# A nanobody against a bacterial histidine kinase

The target was a bacterial histidine kinase, or possibly a single domain of one. Its site spanned helices, strands and loops, mixing small hydrophobic patches with arginines and acidic side chains.

Target sequence: MKGRLLIVEDEPGIRNLLAQLFRAEGYETDVAVDGEEAIVYLQEAVYDLLLMDVNMPGRTGIEVLRHQDRIGRRVRTILMTALGEKEAMEEAKRLGVVAFFGKPFDIFELKKEVTVQISHDVSG

Starting nanobody: QLQLVESGGGLVQAGGSMRLSCAASRNIIDYSMGWHRQAPGKQRELVAKIPPSGILYADSVKGRFTISRDNTKNTVYLQMNSLKVEDTAVYYCAALNDYTYDSYWGQGTQVTVSS

The predicted pose of the binder on its target:
Amino acid sequence: MKGRLLIVEDEPGIRNLLAQLFRAEGYETDVAVDGEEAIVYLQEAVYDLLLMDVNMPGRTGIEVLRHQDRIGRRVRTILMTALGEKEAMEEAKRLGVVAFFGKPFDIFELKKEVTVQISHDVSG
Amino acid sequence: QLQLVESGGGLVQAGGSMRLSCAASRNIIDYSMGWHRQAPGKQRELVAKIPPSGILYADSVKGRFTISRDNTKNTVYLQMNSLKVEDTAVYYCAALNDYTYDSYWGQGTQVTVSS
Repeated sequence: MKGRLLIVEDEPGIRNLLAQLFRAEGYETDVAVDGEEAIVYLQEAVYDLLLMDVNMPGRTGIEVLRHQDRIGRRVRTILMTALGEKEAMEEAKRLGVVAFFGKPFDIFELKKEVTVQISHDVSG
Repeated sequence: QLQLVESGGGLVQAGGSMRLSCAASRNIIDYSMGWHRQAPGKQRELVAKIPPSGILYADSVKGRFTISRDNTKNTVYLQMNSLKVEDTAVYYCAALNDYTYDSYWGQGTQVTVSS
């Protein structure tokens, strides 16, 4: 088992790209279309890595992470973000974010990062 | 394009039951079908969903609501039992293609639970 991912993305084109990419790489992949749906997935299953957009209508990616922190269920997260503020990046790291990818992002670099972050737990 | 039309909403007393239906314009076998709701002044939230990985329910509705689908009728249902005033919302049918991950939404149906 290569690992279990939750992809959270409201933009259909990006959602399609990411879901197909990581399923082809052999990951077990669930897909949430927004932050509210993501919270339900996170309640129902354990994920090795959350791959999440910050800029979503309604509950943002940071708000998902704050929710998970409040209930004591932080999850290792790669944020796909245009965060410009140092304070926001520091909060994200405190909430379990292990990497950031700006948009537009390099899919090969993203694949490498997902591999690193999931295999981190295996080597331990 | 997949079109979704909700029906079955209305007024119901607390403790009562109601069944919502969602008619799809195309075959739904390759779609993850779900129900979301939005109460006045609140964000839209997932109620129930049937993805390939299994059925999901929000904690607030577990044991009271049941999602089901009839692929021969291209229809998805939400059976809502033991309704509470807090269940008052506009209920939206949603579909996510299991291969392209394109999403589609209905126009919504109002459910009002009176005490």

All structures and outcomes described here were computed, and none was measured at the bench. Residues were numbered sequentially along each chain, not by an antibody scheme.

At the outset, the nanobody's third binding loop, CDR3, lay against the target's Arg15 to Arg23 helix and the nearby Val31 and Val33. CDR2 and the framework met a second helix, bearing the target's Glu37, Val40, Tyr41 and Glu44. Each variant was made from, and compared with, the best design so far, called the baseline.

## Contacts along the two helices

Leucine 56 to valine, paired with tyrosine 101 to methionine, was predicted to bind worse. In CDR2, Leu56 had rested against the target's Tyr41 and Glu44. In CDR3, Tyr101 had nestled among target residues Arg15, Asn16, Ala19, Arg23 and Val31, with a hydrogen bond to Arg23 and a backbone bond to Arg15. The variant could not be placed reliably. Valine's shorter reach or the loss of the tyrosine ring and hydroxyl could each have been responsible.

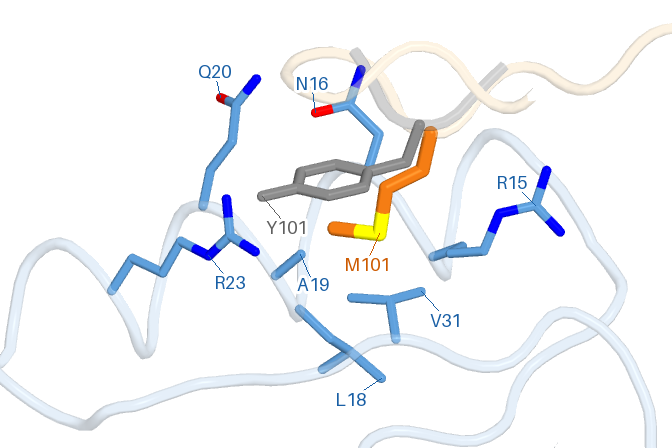
Tyrosine 101 to methionine, overlaid on the baseline pose, with the old side chain gray, the new one orange and target residues, including Arg15, Ala19 and Arg23, blue. Each close-up shows one of several predicted models, with close polar atoms joined by dashes; only those that persist from model to model count as bonds in the text.

With alanine 58 to phenylalanine, predicted affinity fell. This CDR2 alanine had only grazed the target's Val40. No dependable arrangement emerged for the variant, but a large ring may have needed more room than the position offered.

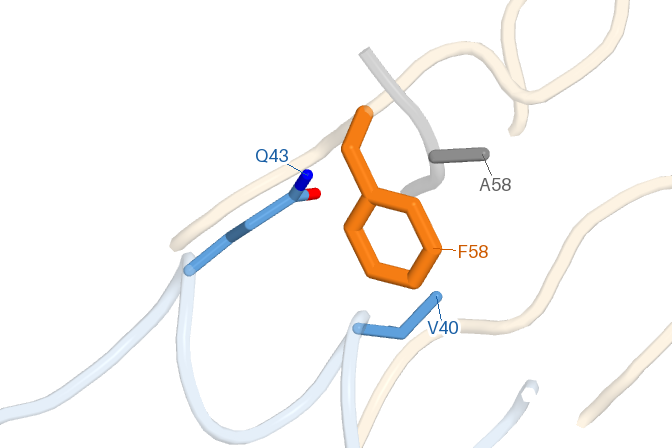
Alanine 58 to phenylalanine, beside the target's Val40 and Gln43.

Tyrosine 57 to asparagine with serine 103 to aspartate weakened the modelled interaction. Tyr57 of CDR2 had brushed the target's Val40 and Glu44, while Ser103 of CDR3 had hydrogen-bonded to the target's Arg15. Aspartate can pair with arginine, but here it may also have approached the target's acidic Glu37. The new contacts were uncertain, and neither mutation could be singled out.

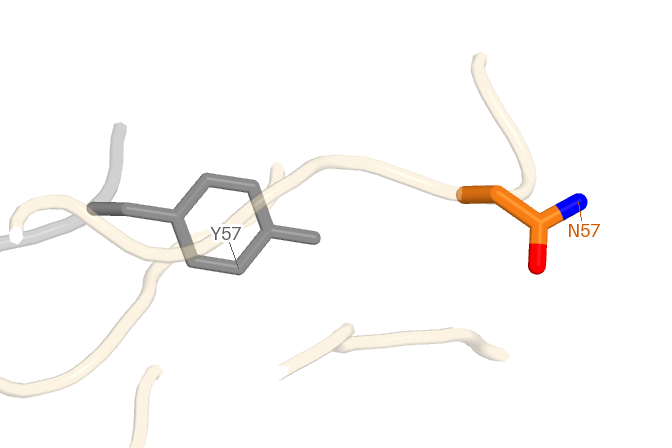
Tyrosine 57 to asparagine, overlaid on the baseline pose.

Leucine 56 to phenylalanine and tyrosine 99 to phenylalanine together lowered predicted affinity. Although the new geometry was unresolved, a rigid ring may have fitted the target's Tyr41 and Glu44 less well than leucine had. Tyr99 of CDR3 had bonded to the target's Gln20 through its backbone, so the contacts gave no reason for its hydroxyl to matter.

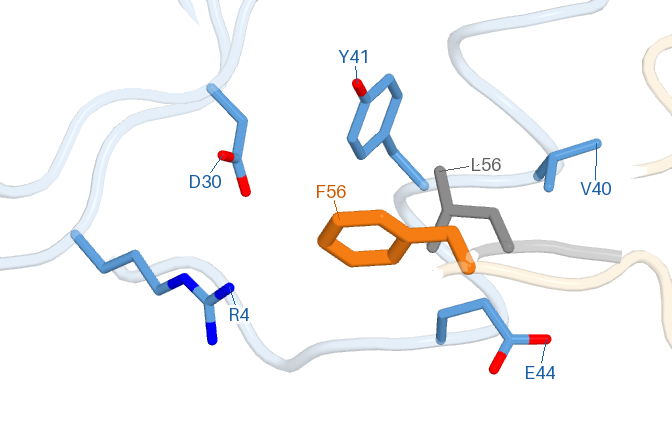
Leucine 56 to phenylalanine, near the target's Val40, Tyr41 and Glu44.

## CDR3 and the surface around the target's Arg15

Leucine 96 to glutamate was predicted to diminish binding. The CDR3 leucine had made a hydrophobic contact with the target's Val33, and the variant found no trustworthy placement. A carboxylate is costly to remove from water, and a valine offers it no polar partner, which plausibly explained the loss.

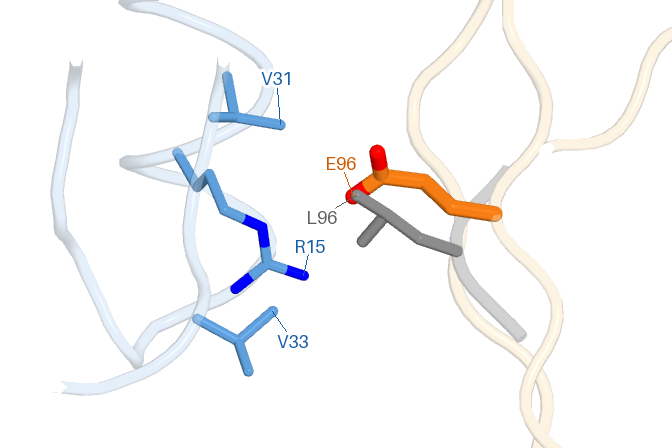
Leucine 96 to glutamate, with the target's Arg15, Val31 and Val33.

After tyrosine 101 to arginine, the modelled interaction got weaker. The tyrosine's broad contact gave way to an ill-defined complex. This mutation exchanged an aromatic ring for a positive charge at a position flanked by the target's Arg15 and Arg23, so both lost packing and repulsion were likely causes.

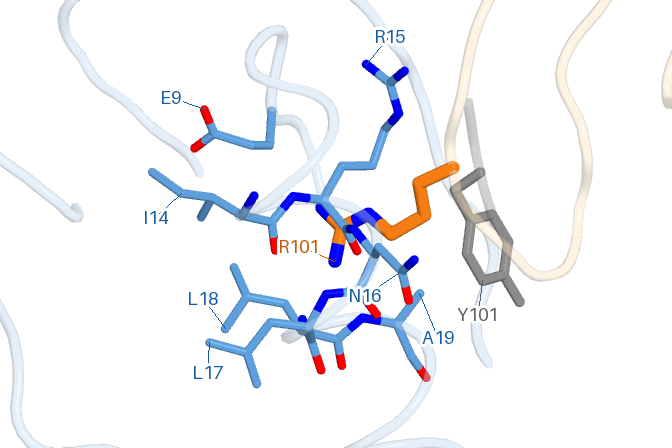
Tyrosine 101 to arginine, superimposed on the baseline pose near the target's Arg15, Asn16 and Ala19.

Tyrosine 99 to asparagine raised predicted affinity, and this variant became the baseline. The backbone hydrogen bond to the target's Gln20 survived, evidently needing no ring. Elsewhere, the nanobody's Asp59 and the backbone of its Tyr57 gained hydrogen bonds to the target's Gln43, against which Asp59 also settled. The smaller, polar residue may have let the whole nanobody sit a little differently.

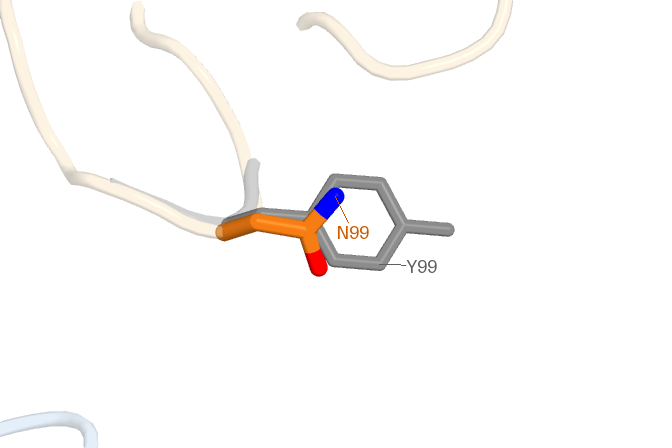
Tyrosine 99 to asparagine in the nanobody.

Threonine 100 to glycine combined with tyrosine 101 to tryptophan was predicted to bind far worse. The backbone of Thr100 had bonded to the target's Asn16, right beside the Tyr101 contact. No clear binding mode remained. Glycine may have loosened the loop, and tryptophan may have been too bulky for the tyrosine's niche.

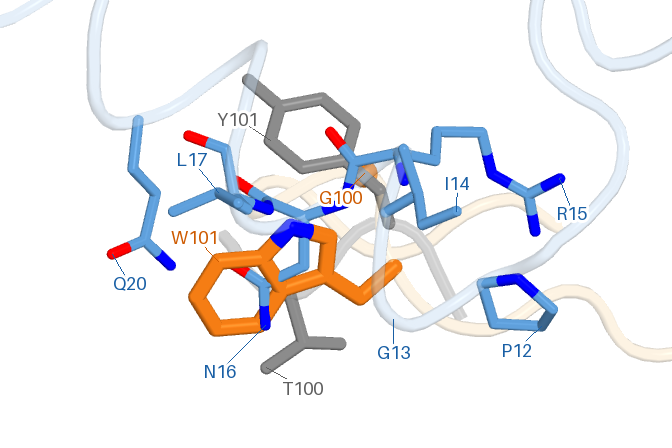
Threonine 100 to glycine and tyrosine 101 to tryptophan, overlaid on the baseline pose by the target's Arg15, Asn16 and Gln20.

## The target's Tyr41 and both binding loops

Proline 51 to lysine, isoleucine 55 to threonine, asparagine 99 to tyrosine and threonine 100 to asparagine jointly lowered predicted affinity. In CDR2, Pro51 had leaned on the target's Tyr41, whereas Ile55 had lacked a steady partner. The CDR3 positions had supplied backbone bonds to the target's Gln20 and Asn16. The variant's contacts could not be established, but it put a charge at a packing position and undid the earlier favorable mutation, either of which might have hurt.

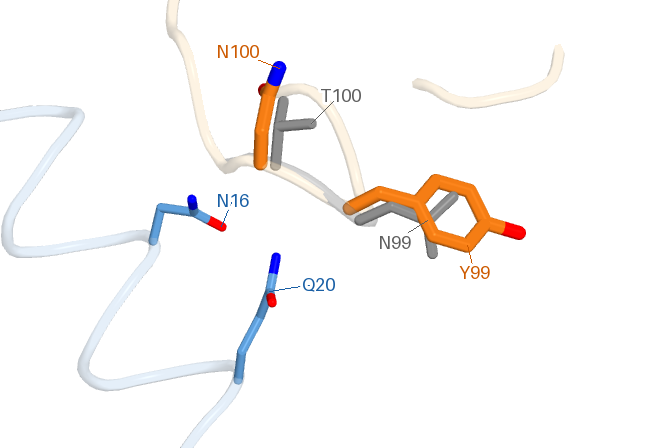
Asparagine 99 to tyrosine and threonine 100 to asparagine, with the target's Asn16 and Gln20.

With proline 51 to isoleucine and aspartate 102 to serine, predicted affinity rose sharply, and both mutations were carried forward. Ile51 kept the contact with the target's Tyr41. In CDR3, Asp102 had skimmed the target's Pro12 and Arg15, and Ser102 skimmed only Arg15. The nanobody's Ser53 also gained a hydrogen bond to the target's Arg4. Isoleucine may have covered the aromatic ring better or freed the backbone from proline's constraint, although the two mutations were not separated.

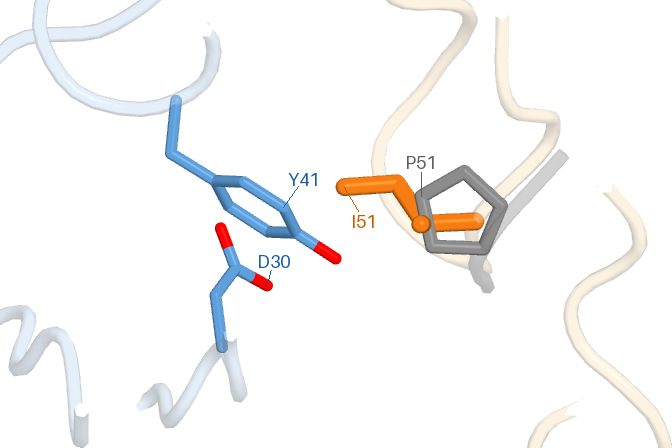
Proline 51 to isoleucine, beside the target's Asp30 and Tyr41.

Leucine 56 to valine, asparagine 99 to glutamine, threonine 100 to proline and serine 103 to glycine made the modelled interaction much weaker. In the baseline, Leu56 had met the target's Tyr41 and Glu44, Asn99 and Ser103 had bonded to its Gln20 and Arg15 respectively, and Thr100 had lightly touched its Asn16. The variant had no credible docked structure. Reduced packing, a proline-constrained loop and the missing serine hydroxyl were all possible causes.

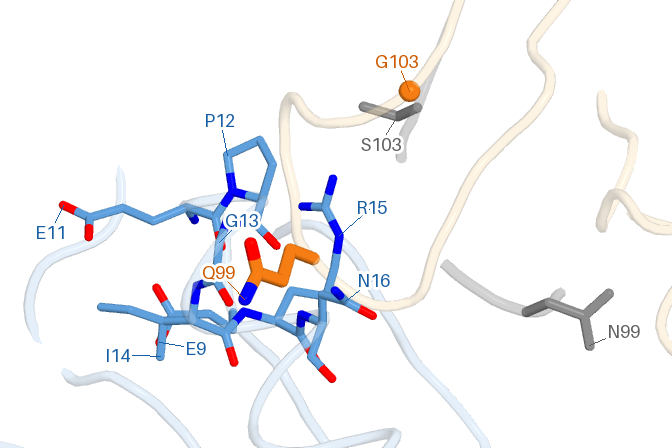
Asparagine 99 to glutamine and serine 103 to glycine, superimposed on the baseline pose near the target's Pro12, Arg15 and Asn16.

The combination of leucine 56 to alanine, tyrosine 57 to glutamine, aspartate 98 to tyrosine and threonine 100 to tyrosine was predicted to diminish binding greatly. The backbones of Tyr57 and Asp98 had bonded to the target's Gln43 and Arg23, respectively. What replaced those bonds was unclear. Alanine probably could not fill leucine's place against the target's Tyr41, and the new rings may have crowded CDR3.

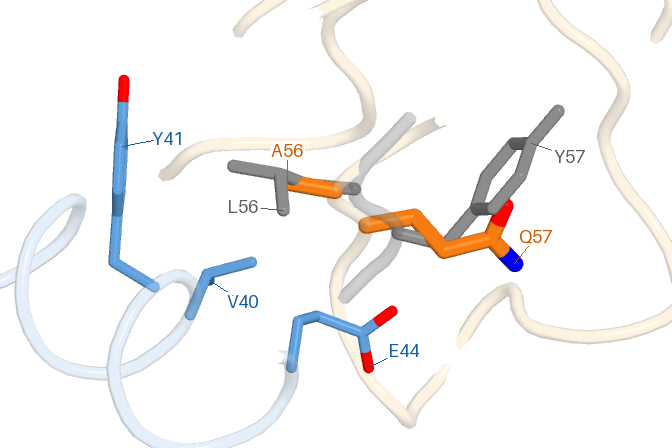
Leucine 56 to alanine and tyrosine 57 to glutamine, overlaid on the baseline pose with the target's Val40, Tyr41 and Glu44.

## The target's strands and the adjoining Val33

For isoleucine 51 to tyrosine with serine 53 to glutamate, predicted affinity was far lower. These CDR2 residues had contacted the target's Tyr41 and Arg4, and their replacements could not be positioned with confidence. Tyrosine may have been too large. Glutamate, though complementary to Arg4, may have been repelled by the target's neighboring Glu28 and Asp30.

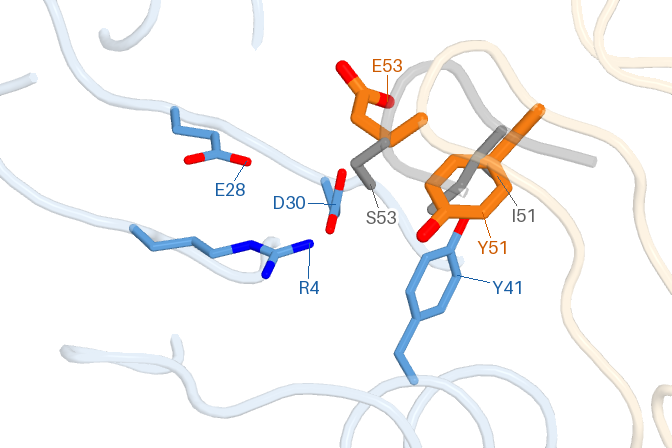
Isoleucine 51 to tyrosine and serine 53 to glutamate, with the target's Arg4, Glu28, Asp30 and Tyr41.

A variant carrying serine 53 to glutamine, isoleucine 55 to leucine, asparagine 99 to serine and serine 103 to tyrosine was predicted to bind worse. Gln53 and Ser99 made only glancing contacts, losing the bonds to the target's Arg4 and Gln20, while position 55 still just reached its Glu44. Tyr103 traded the bond to the target's Arg15 for packing against its Val33 and a hydrogen bond to its Glu37. The nanobody's Gln43 also gained a bond to the backbone of the target's Arg59. The losses apparently outweighed these gains.

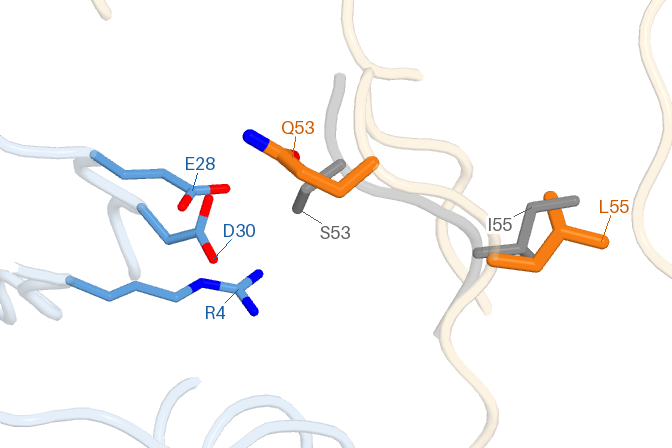
Serine 53 to glutamine and isoleucine 55 to leucine, near the target's Arg4, Glu28 and Asp30.

Isoleucine 51 to proline with leucine 96 to glutamate caused predicted affinity to fall steeply. In this baseline, Ile51 had lain against the target's Tyr41 and Leu96 against its Val31. The variant's orientation was uncertain, but the result agreed with the earlier penalty for Glu96 and was consistent with a contribution from Ile51.

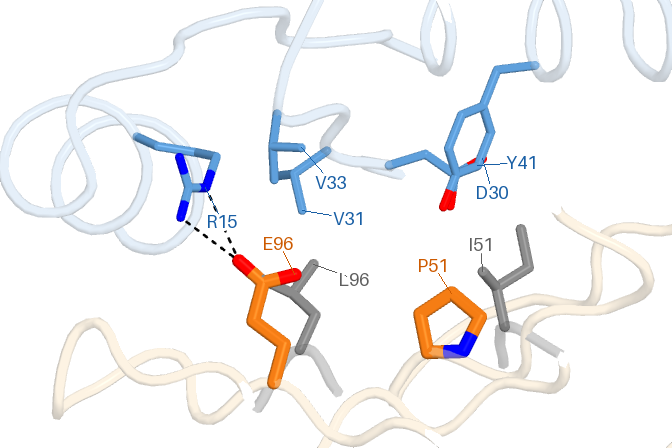
Isoleucine 51 to proline and leucine 96 to glutamate, with the target's Val31, Val33 and Tyr41.

Serine 53 to tryptophan, aspartate 98 to asparagine, serine 102 to aspartate and serine 103 to tyrosine were together predicted to boost binding, and all were kept. In place of serine's bond to the target's Arg4, Trp53 spread across target residues Arg4, Asp30 and Ala45 and hydrogen-bonded to Asp30. An indole, with its broad face and uncharged donor, plausibly suited this mixed surface.

Asn98 retained the backbone bond to the target's Arg23, Asp102 bonded to its Asn16, and Tyr103 again engaged its Val33 and Glu37. The backbone bond to the target's Gln20 passed from Asn99 to Thr100, while Tyr101 gained packing against Gln20 and lost its backbone bond to the target's Arg15. No single mutation could be credited.

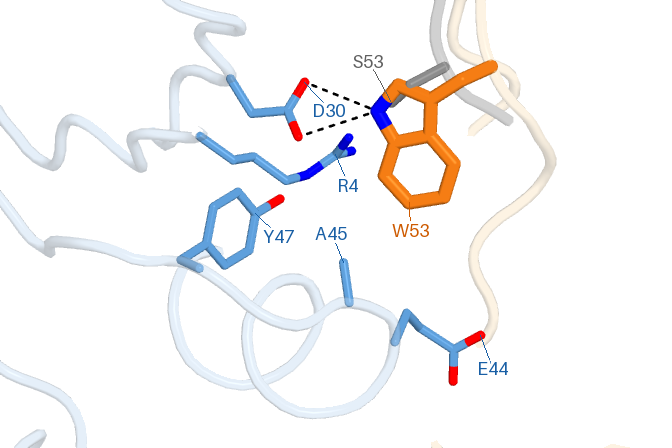
Serine 53 to tryptophan, among the target's Arg4, Asp30 and Ala45.

## The interface as a whole

That variant was the best overall and was predicted to bind far better than the start, with a confidently modelled interface. It differed from the starting nanobody by Ile51, Trp53, Asn98, Asn99 and Tyr103.

Final nanobody: QLQLVESGGGLVQAGGSMRLSCAASRNIIDYSMGWHRQAPGKQRELVAKIIPWGILYADSVKGRFTISRDNTKNTVYLQMNSLKVEDTAVYYCAALNNNTYDYYWGQGTQVTVSS

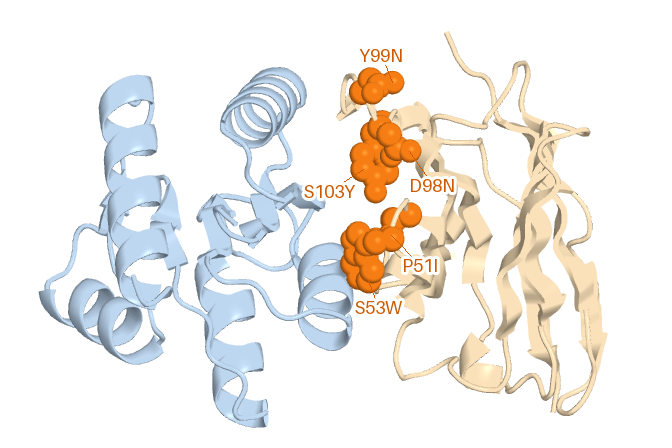
The final complex, with the target pale blue, the nanobody pale orange and side chains that differ from the start as orange spheres.

The predictions favored medium-sized aliphatic residues, Ile51 and Leu56, against the target's Tyr41. On mixed polar and nonpolar surfaces they favored aromatics able to hydrogen-bond: Trp53 by the target's Arg4 and Asp30, Tyr101 by its Ala19 and Arg23, and Tyr103 by its Val33 and Glu37. Nanobody positions 98 to 100 contributed mainly through their backbones, with asparagine preferred to tyrosine at 99. The nanobody's Lys49 and Lys62 formed salt bridges to the target's Glu37 and Glu44, and its Leu46 covered the target's Glu37 and Val40, although these positions were never varied.

The predictions disfavored glutamate at nanobody position 96, phenylalanine at 58 and arginine at 101. Every variant that replaced Leu56, Thr100 or Tyr101 had lower predicted affinity. Most of those variants carried several mutations, however, as did the ones that introduced Ile51, Trp53 and Tyr103, so these preferences were better supported as a pattern than residue by residue.